The target was an SH3 domain-containing protein from Bauldia.

Target sequence: MIRSATIAALMVAGLAVPALADQTRTAVTDGLFVNIRSGPGMKYEPICLAWPNVRFEVETCDGNWCLAHYLQSEGWMSRKHIVFQD

Starting antibody Fv, numbered sequentially along each chain: VH: QVQLVQSGAEVKKPGASVKVSCRASGYTFTDYSISWVRQAPGQGLEWMGWINPESGEADYSQKLQGRVTMTTDTSTNTVYMELRTLQSDDTAVYYCARSDKRRRKGQPFHPFDVWGQGTTVTVSS VL: DVVMTQSPLSLPVTLGQPASISCRSSQSLFDDDVGTGLNWFQQGPGQSPRRLIYKVSNRASGVPDRFSGSGSGTDFTLKISRVEAEDVGVYYCMQLLHSPLTFGGGTKVEIK

Computed backbone of the complex, before any changes:
């Protein structure tokens, strides 16, 4: 407990944080075409179209919208079209 | 000038494999997905699956899972569809068709907007 | 799988007269994010399919205004206001919302 807490504090203070590789969750589209939008909401324009059952990474969700990283693009997808694979 | 040009007709025996090509021209190859759709003689259209040429990612209809493989060659702007363990009911015309992946501002997405000319595959003993 | 049912299967029509083709889906084709995924294709004799209508009612580029689409939910219609000789062929509806993508069985339009 003390060693783990001390190590965590020293690692955060003294080292680059490799936890960046763990900040995303793998997800798939739930079997239909899904818009990837420029922002979290219907008011934001679609910028890319994801096909059914494609794999992507989710960085965070803001209510009903998740920030997805698909290929070399990023954008917002409706949470109802997301199936997390964890 | 946007075109999908497919390879020629094939005659195969049951149990063989077939590999059909679909060569794209006149557009940015990696901006569009390619679907394969087949049509048995006198019958309707059946979706087989799709591939993303940018990543090589593909997904197949569950009916054909395990028998179909789709691949790409970005150096020649070509998609391939291979169907293995052919049966007589695989006799069909096979089409490739492109679908928009990326949106230009203010324009809708256009799935299945350009089709290849079709490739007849006949499976007979 | 979403079943797409077209009627009629065969539609003989007199030149210059209207034609109407029905398409019904076993599930709703509406989604509040992507809209209604109902499309129509036309296939002339010996030809590849050609996209005719997308998202229920939008004509694809180069499609004459005598073609129109309508409907919602599970019930859709393609209309040709005045059939011309070049309109002969098989018409397919297709749903583009649920995997796997599925087509209707086709409606053959022919001149009587």

All structures and binding effects described here were predicted by a model, and none is an experimental result.

The first variant was light p.Val34Leu, in CDR-L1, where the valine had packed against the target's own Val34. Predicted binding was reduced, so the starting design remained the incumbent. Leucine reached both target Phe33 and Val34, but heavy Ser99 and Phe112 lost touch with target Trp51. The extra bulk may have disturbed the fit nearby.

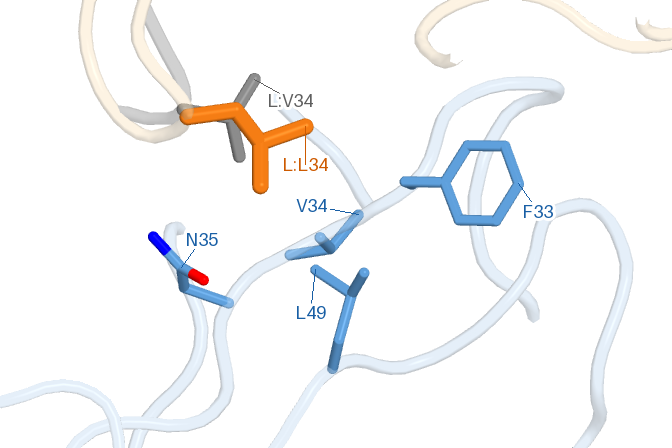
Light p.Val34Leu near target Phe33 and Val34, with the old side chain gray, the new one orange and target residues blue. Only one of the repeated predictions is pictured each time, with dashes for its possible hydrogen bonds; a bond that most other predictions lack is treated as absent in the text.

Next door, light p.Asp33Tyr replaced a residue that formed a salt bridge with target Arg37, hydrogen-bonded through its backbone to Asn35 and Arg37, and lay against Asn35, Met42 and His81. The predicted effect was strongly negative. No reliable pose emerged, plausibly because a large neutral ring could not replace a compact counter-charge to arginine.

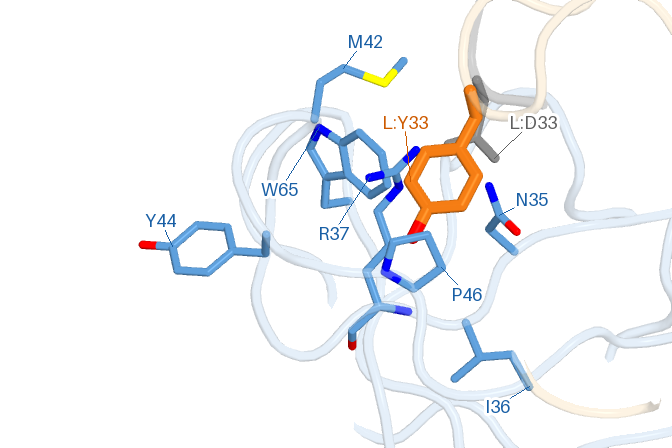
Light p.Asp33Tyr, overlaid on the earlier pose, with target Asn35, Arg37 and Met42.

Heavy p.Phe109Met was paired with light p.Asp32Asn. The CDR-H3 phenylalanine had rested on target Pro46, Cys48 and Leu49, while the aspartate had touched target Met42 and formed a salt bridge with Lys80. This variant came out far behind in the prediction and could not be placed confidently. Losing either the ring or the charge might have been responsible.

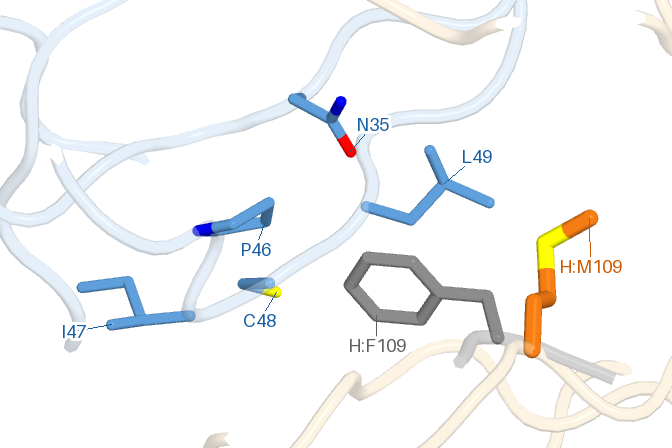
Heavy p.Phe109Met beside target Pro46, Cys48 and Leu49.

In CDR-H1, heavy p.Ser33Lys changed a serine that both touched and hydrogen-bonded to target Trp51. By the model, the variant was much less likely to bind. Its pose was uncertain, and a long, charged side chain probably suited this largely hydrophobic spot poorly.

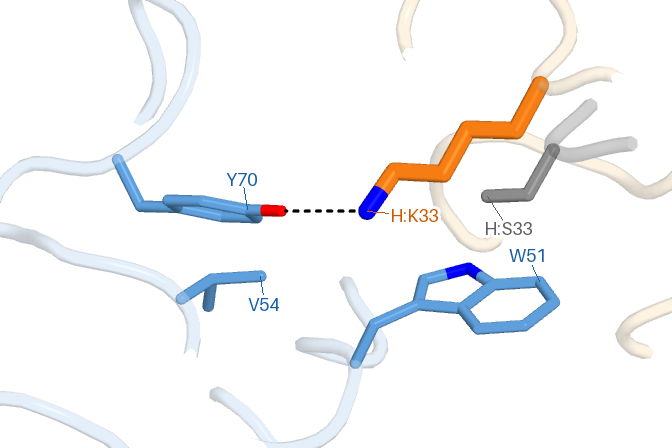
Heavy p.Ser33Lys with target Trp51, Val54 and Tyr70.

The same serine was changed in heavy p.Ser33Tyr, together with heavy p.Asp100Leu at a CDR-H3 position without stable target contact. Predicted binding was improved, and the incumbent now carried both changes. Tyrosine packed on target Trp51 and hydrogen-bonded to the backbone of Leu49 and Trp51, whereas the leucine only grazed Leu49. Elsewhere, heavy Ser55 gained contact with target Leu71, heavy Arg103 with the Pro46 backbone and light Val34 with Phe33, while light Asp32 left Met42. A ring with a polar tip seemed well suited here, although the credit could not be divided between the changes.

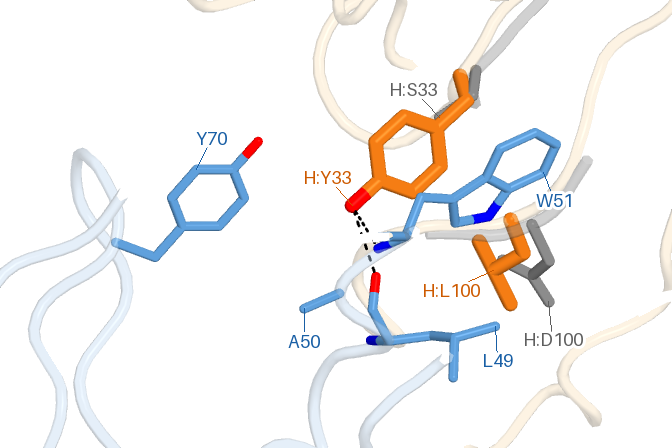
Heavy p.Ser33Tyr and p.Asp100Leu with target Leu49, Ala50 and Trp51.

Heavy p.Asn52Tyr altered a CDR-H2 residue that hydrogen-bonded to target Tyr70 in the new incumbent. It was predicted to impair binding severely. The ring settled on target Leu71, heavy Glu54 and Ser55 lost their contacts there, and heavy Tyr33 lost its bond to the Trp51 backbone. New packing elsewhere apparently could not offset the disrupted polar contacts.

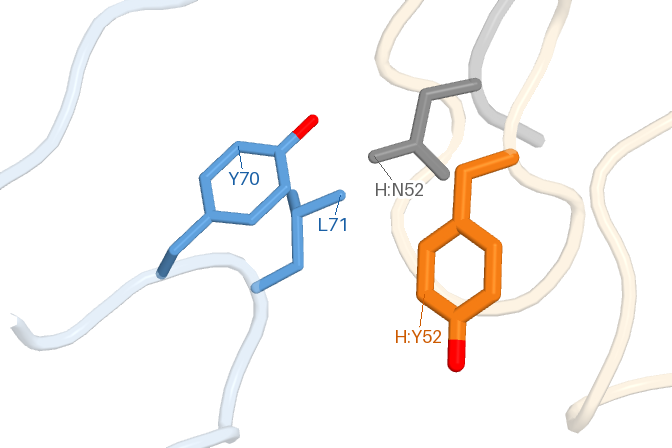
Heavy p.Asn52Tyr beside target Tyr70 and Leu71.

Two CDR-H3 changes came together in heavy p.Arg102Ile and p.Phe109Tyr. The arginine had hydrogen-bonded to target Ser73, and the phenylalanine had covered Pro46, Cys48 and Leu49. The pair came out behind in the prediction. Isoleucine only brushed target Ile47, Cys48 and Ser73, while tyrosine gained a bond to the Cys48 backbone but gave up Pro46. Either lost contact could have mattered.

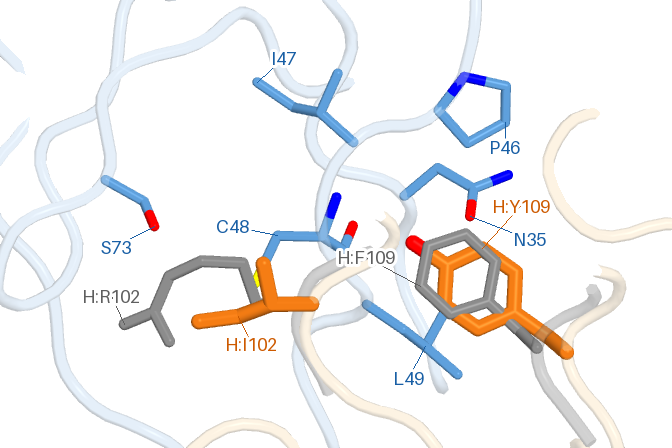
Heavy p.Arg102Ile and p.Phe109Tyr with target Pro46, Cys48, Leu49 and Ser73.

Heavy p.Lys101Asp reversed the charge of a residue whose backbone bonded to that of target Leu49. Predicted binding fell sharply. The pose shifted, the aspartate made no lasting contact, heavy Tyr33 lost both bonds to the target backbone, and heavy Trp50 left target Val54. Since the original bond had not involved the side chain, the effect may have come through loop shape or electrostatics.

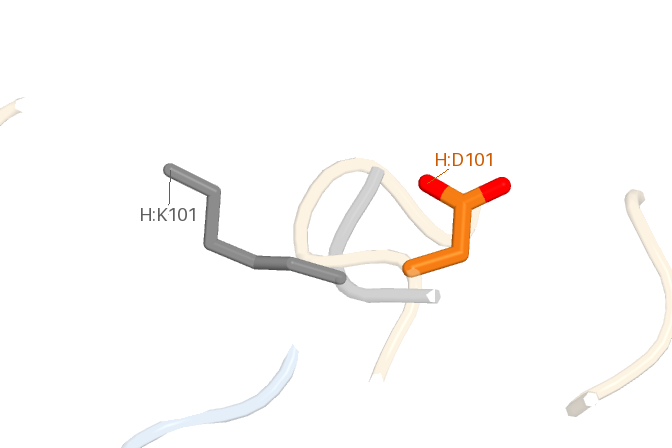
Heavy p.Lys101Asp, with the old binder overlaid on the new pose and no target residue near enough to draw.

Heavy p.Tyr33Phe removed the hydroxyl from the residue bonded to the target's Leu49 and Trp51 backbone, and heavy p.Asp59Tyr enlarged one that skimmed target Pro52 and Asn53. The predicted effect was large and negative. Phenylalanine packed on target Trp51 and Val54 without hydrogen bonds, and the new tyrosine lay against Asn53. Heavy Asn52 also lost target Tyr70, and heavy Glu54 and Ser55 lost Leu71. The missing hydroxyl was a plausible cause, though not isolated here.

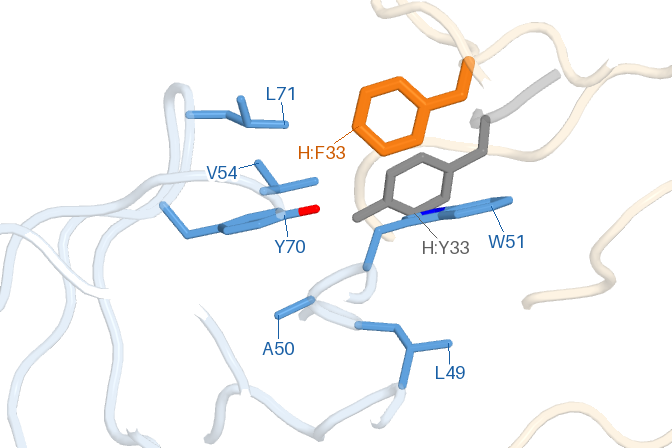
Heavy p.Tyr33Phe with target Leu49, Trp51 and Val54.

Heavy p.Phe112Asp, at a residue just grazing target Trp51, was combined with light p.Asp33Lys, at the partner of target Arg37. The model rated this variant much less likely to bind and gave no dependable pose. Lysine would be expected to repel the arginine, and a charge replacing phenylalanine might also have unsettled CDR-H3.

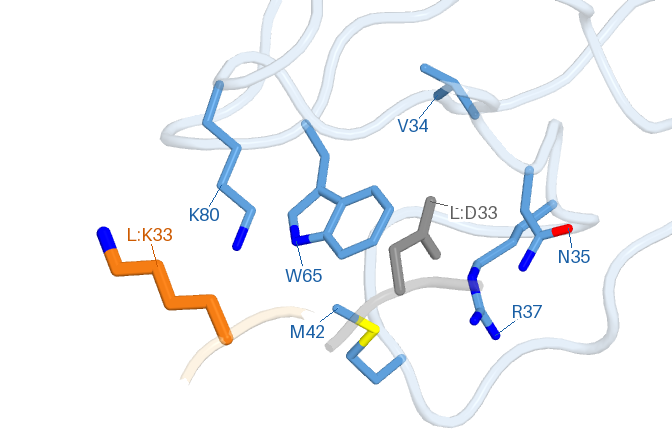
Light p.Asp33Lys, overlaid on the earlier pose, with target Asn35, Arg37 and Lys80.

Light p.Asp32Asn was then tried alone, at the aspartate paired with target Lys80. It was predicted to impair binding greatly. Asparagine made only marginal contact with target Met42 and Lys80. As the two side chains are nearly the same shape, the charge was probably what counted.

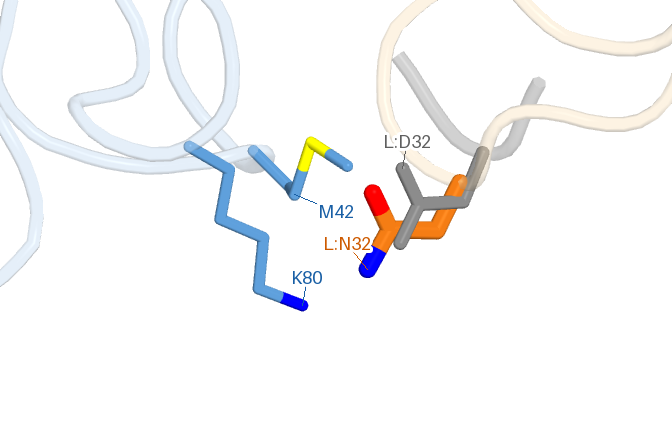
Light p.Asp32Asn with target Met42 and Lys80.

Light p.Asp32Gln put a longer amide in place of that same salt-bridging aspartate. Predicted binding was reduced, though less than with asparagine. Glutamine likewise only skimmed target Met42 and Lys80, and heavy Ser55 lost target Leu71. The missing charge again fitted the loss, but the contacts did not explain why it was milder.

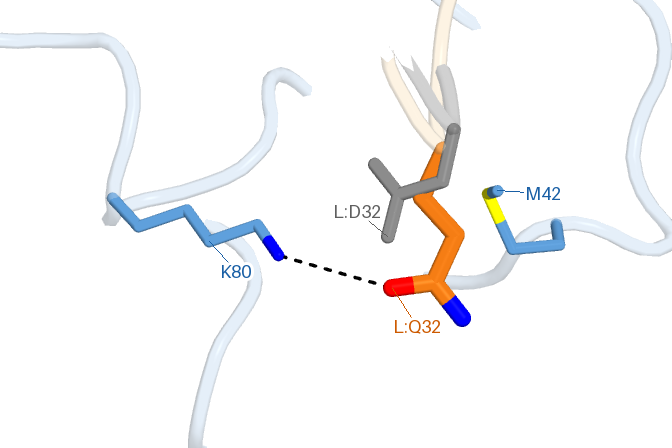
Light p.Asp32Gln with target Met42 and Lys80.

Another variant joined light p.Asp32Ser, again opposite target Lys80, with light p.Leu101Phe, at a CDR-L3 residue resting on target Phe33 and Trp51. It trailed the incumbent in the prediction. Serine hydrogen-bonded to Lys80, and phenylalanine added target Pro52 to the leucine's contacts. A neutral bond may have been an incomplete substitute for the salt bridge, and the ring's own effect remained unknown.

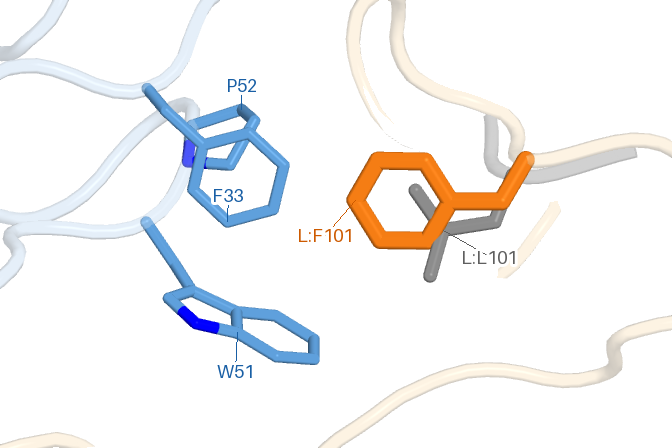
Light p.Leu101Phe with target Phe33, Trp51 and Pro52.

Light p.Val34Thr exchanged a methyl for a hydroxyl on a residue that by now touched target Phe33 and Val34. The predicted effect was positive, and threonine was carried into the new incumbent. It kept only the Phe33 contact, with no new hydrogen bond to the target, so the contacts did not explain the gain. Given the leucine result, a compact, partly polar side chain may have suited the site.

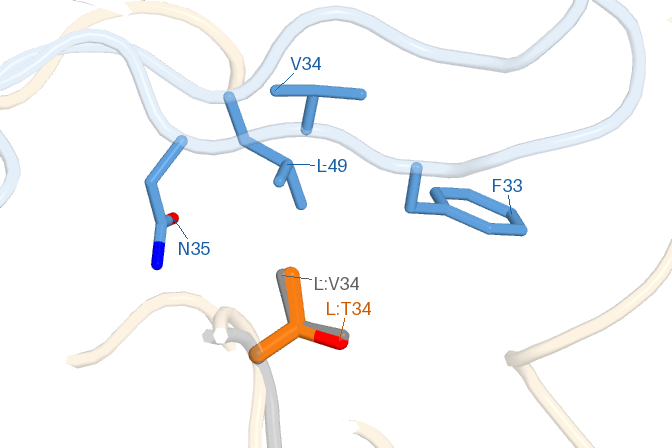
Light p.Val34Thr near target Phe33, Val34 and Asn35.

Heavy p.Tyr33Phe returned on its own, at the tyrosine that packed on target Trp51 and bonded to the Leu49 and Trp51 backbone. Predicted binding was greatly reduced. The ring touched target Trp51 and Leu71, but both bonds vanished. Heavy Glu54 gained a bond to target Gln72, yet CDR-H2 contacts with Tyr70 and Leu71 were lost. This isolated the hydroxyl, which probably held the ring and the neighboring loop in register.

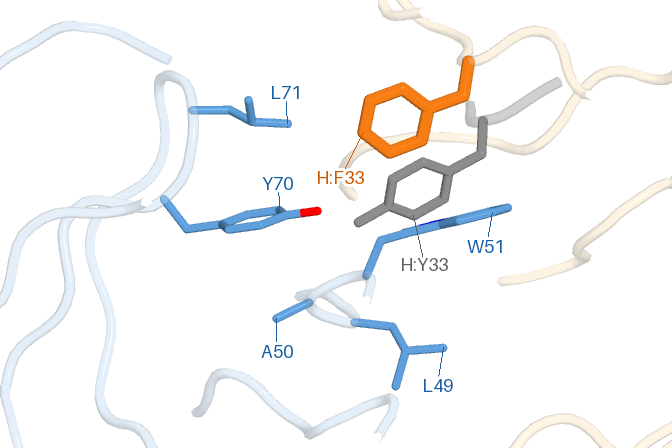
Heavy p.Tyr33Phe with target Leu49, Trp51, Tyr70 and Leu71.

Heavy p.Lys101Asp, at the backbone partner of target Leu49, was combined with light p.Ser99Gly, at a residue lying against target Pro52. The variant finished far behind in the prediction. Glycine made a backbone bond with target Gly31, but the aspartate again had no stable contact, and heavy Tyr33 traded its backbone partners for target Tyr70 and Leu71. The resemblance to the lone charge reversal suggested the same cause.

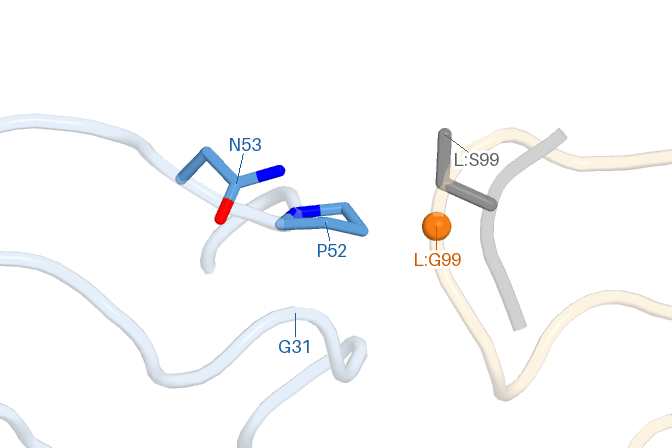
Light p.Ser99Gly with target Gly31, Pro52 and Asn53.

Light p.Ser99Gly, beside target Pro52, was also paired with heavy p.Tyr33Ser, which restored the original residue in place of the tyrosine bonded to target Leu49 and Trp51. This was predicted to impair binding substantially. Glycine again bonded to target Gly31, while the serine hardly reached Trp51. Heavy Asn52, Ser55 and Ser99 lost target Tyr70, Leu71 and Trp51, respectively. That fitted an anchoring role for tyrosine, although glycine was never tested alone.

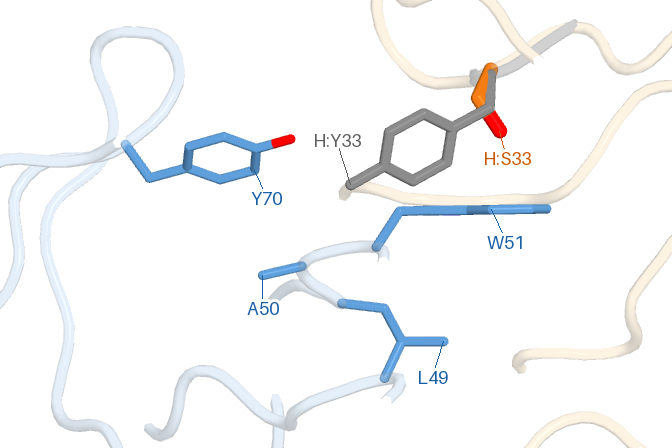
Heavy p.Tyr33Ser with target Leu49, Trp51 and Tyr70.

The best design overall carried heavy p.Ser33Tyr, heavy p.Asp100Leu and light p.Val34Thr. It came out far ahead of the start in the prediction, with a confidently modelled interface.

Final sequence: VH: QVQLVQSGAEVKKPGASVKVSCRASGYTFTDYYISWVRQAPGQGLEWMGWINPESGEADYSQKLQGRVTMTTDTSTNTVYMELRTLQSDDTAVYYCARSLKRRRKGQPFHPFDVWGQGTTVTVSS VL: DVVMTQSPLSLPVTLGQPASISCRSSQSLFDDDTGTGLNWFQQGPGQSPRRLIYKVSNRASGVPDRFSGSGSGTDFTLKISRVEAEDVGVYYCMQLLHSPLTFGGGTKVEIK

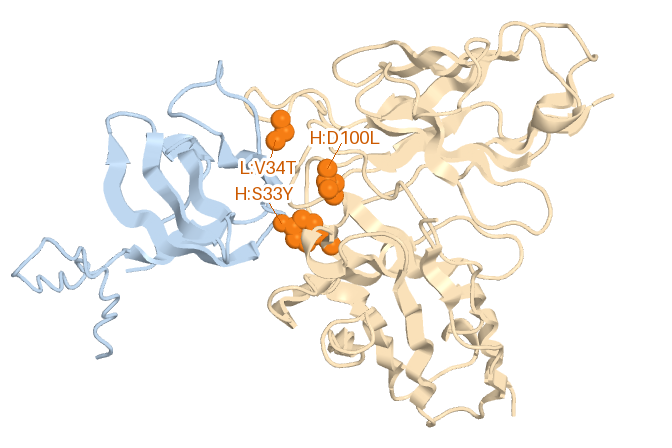
The final complex, with the target pale blue, the binder pale orange and side chains differing from the start shown as orange spheres.

Against this target, the predictions favored tyrosine at heavy 33, with its ring on target Trp51 and its hydroxyl available to the nearby backbone. They favored aspartates at light 32 and 33, facing target Lys80 and Arg37, a compact threonine at light 34 beside target Phe33, and asparagine at heavy 52 for target Tyr70. In CDR-H3, the preferred design kept Lys101 and Arg103 bonded along the target backbone, Arg103 paired with target Glu45, Arg102 bonded to target Ser73, and Phe109 covering target Pro46 to Leu49, though only Lys101 was changed alone. Heavy Trp50 and light Leu96 and Leu101 supplied further hydrophobic packing around target Trp51 and Phe33.

The predictions disfavored removing either CDR-L1 charge, losing the heavy Tyr33 hydroxyl, placing lysine at heavy 33 or aspartate at heavy 101, and adding bulk at heavy 52 or light 34. Extra packing generally did not make up for a lost salt bridge or hydrogen bond in the model.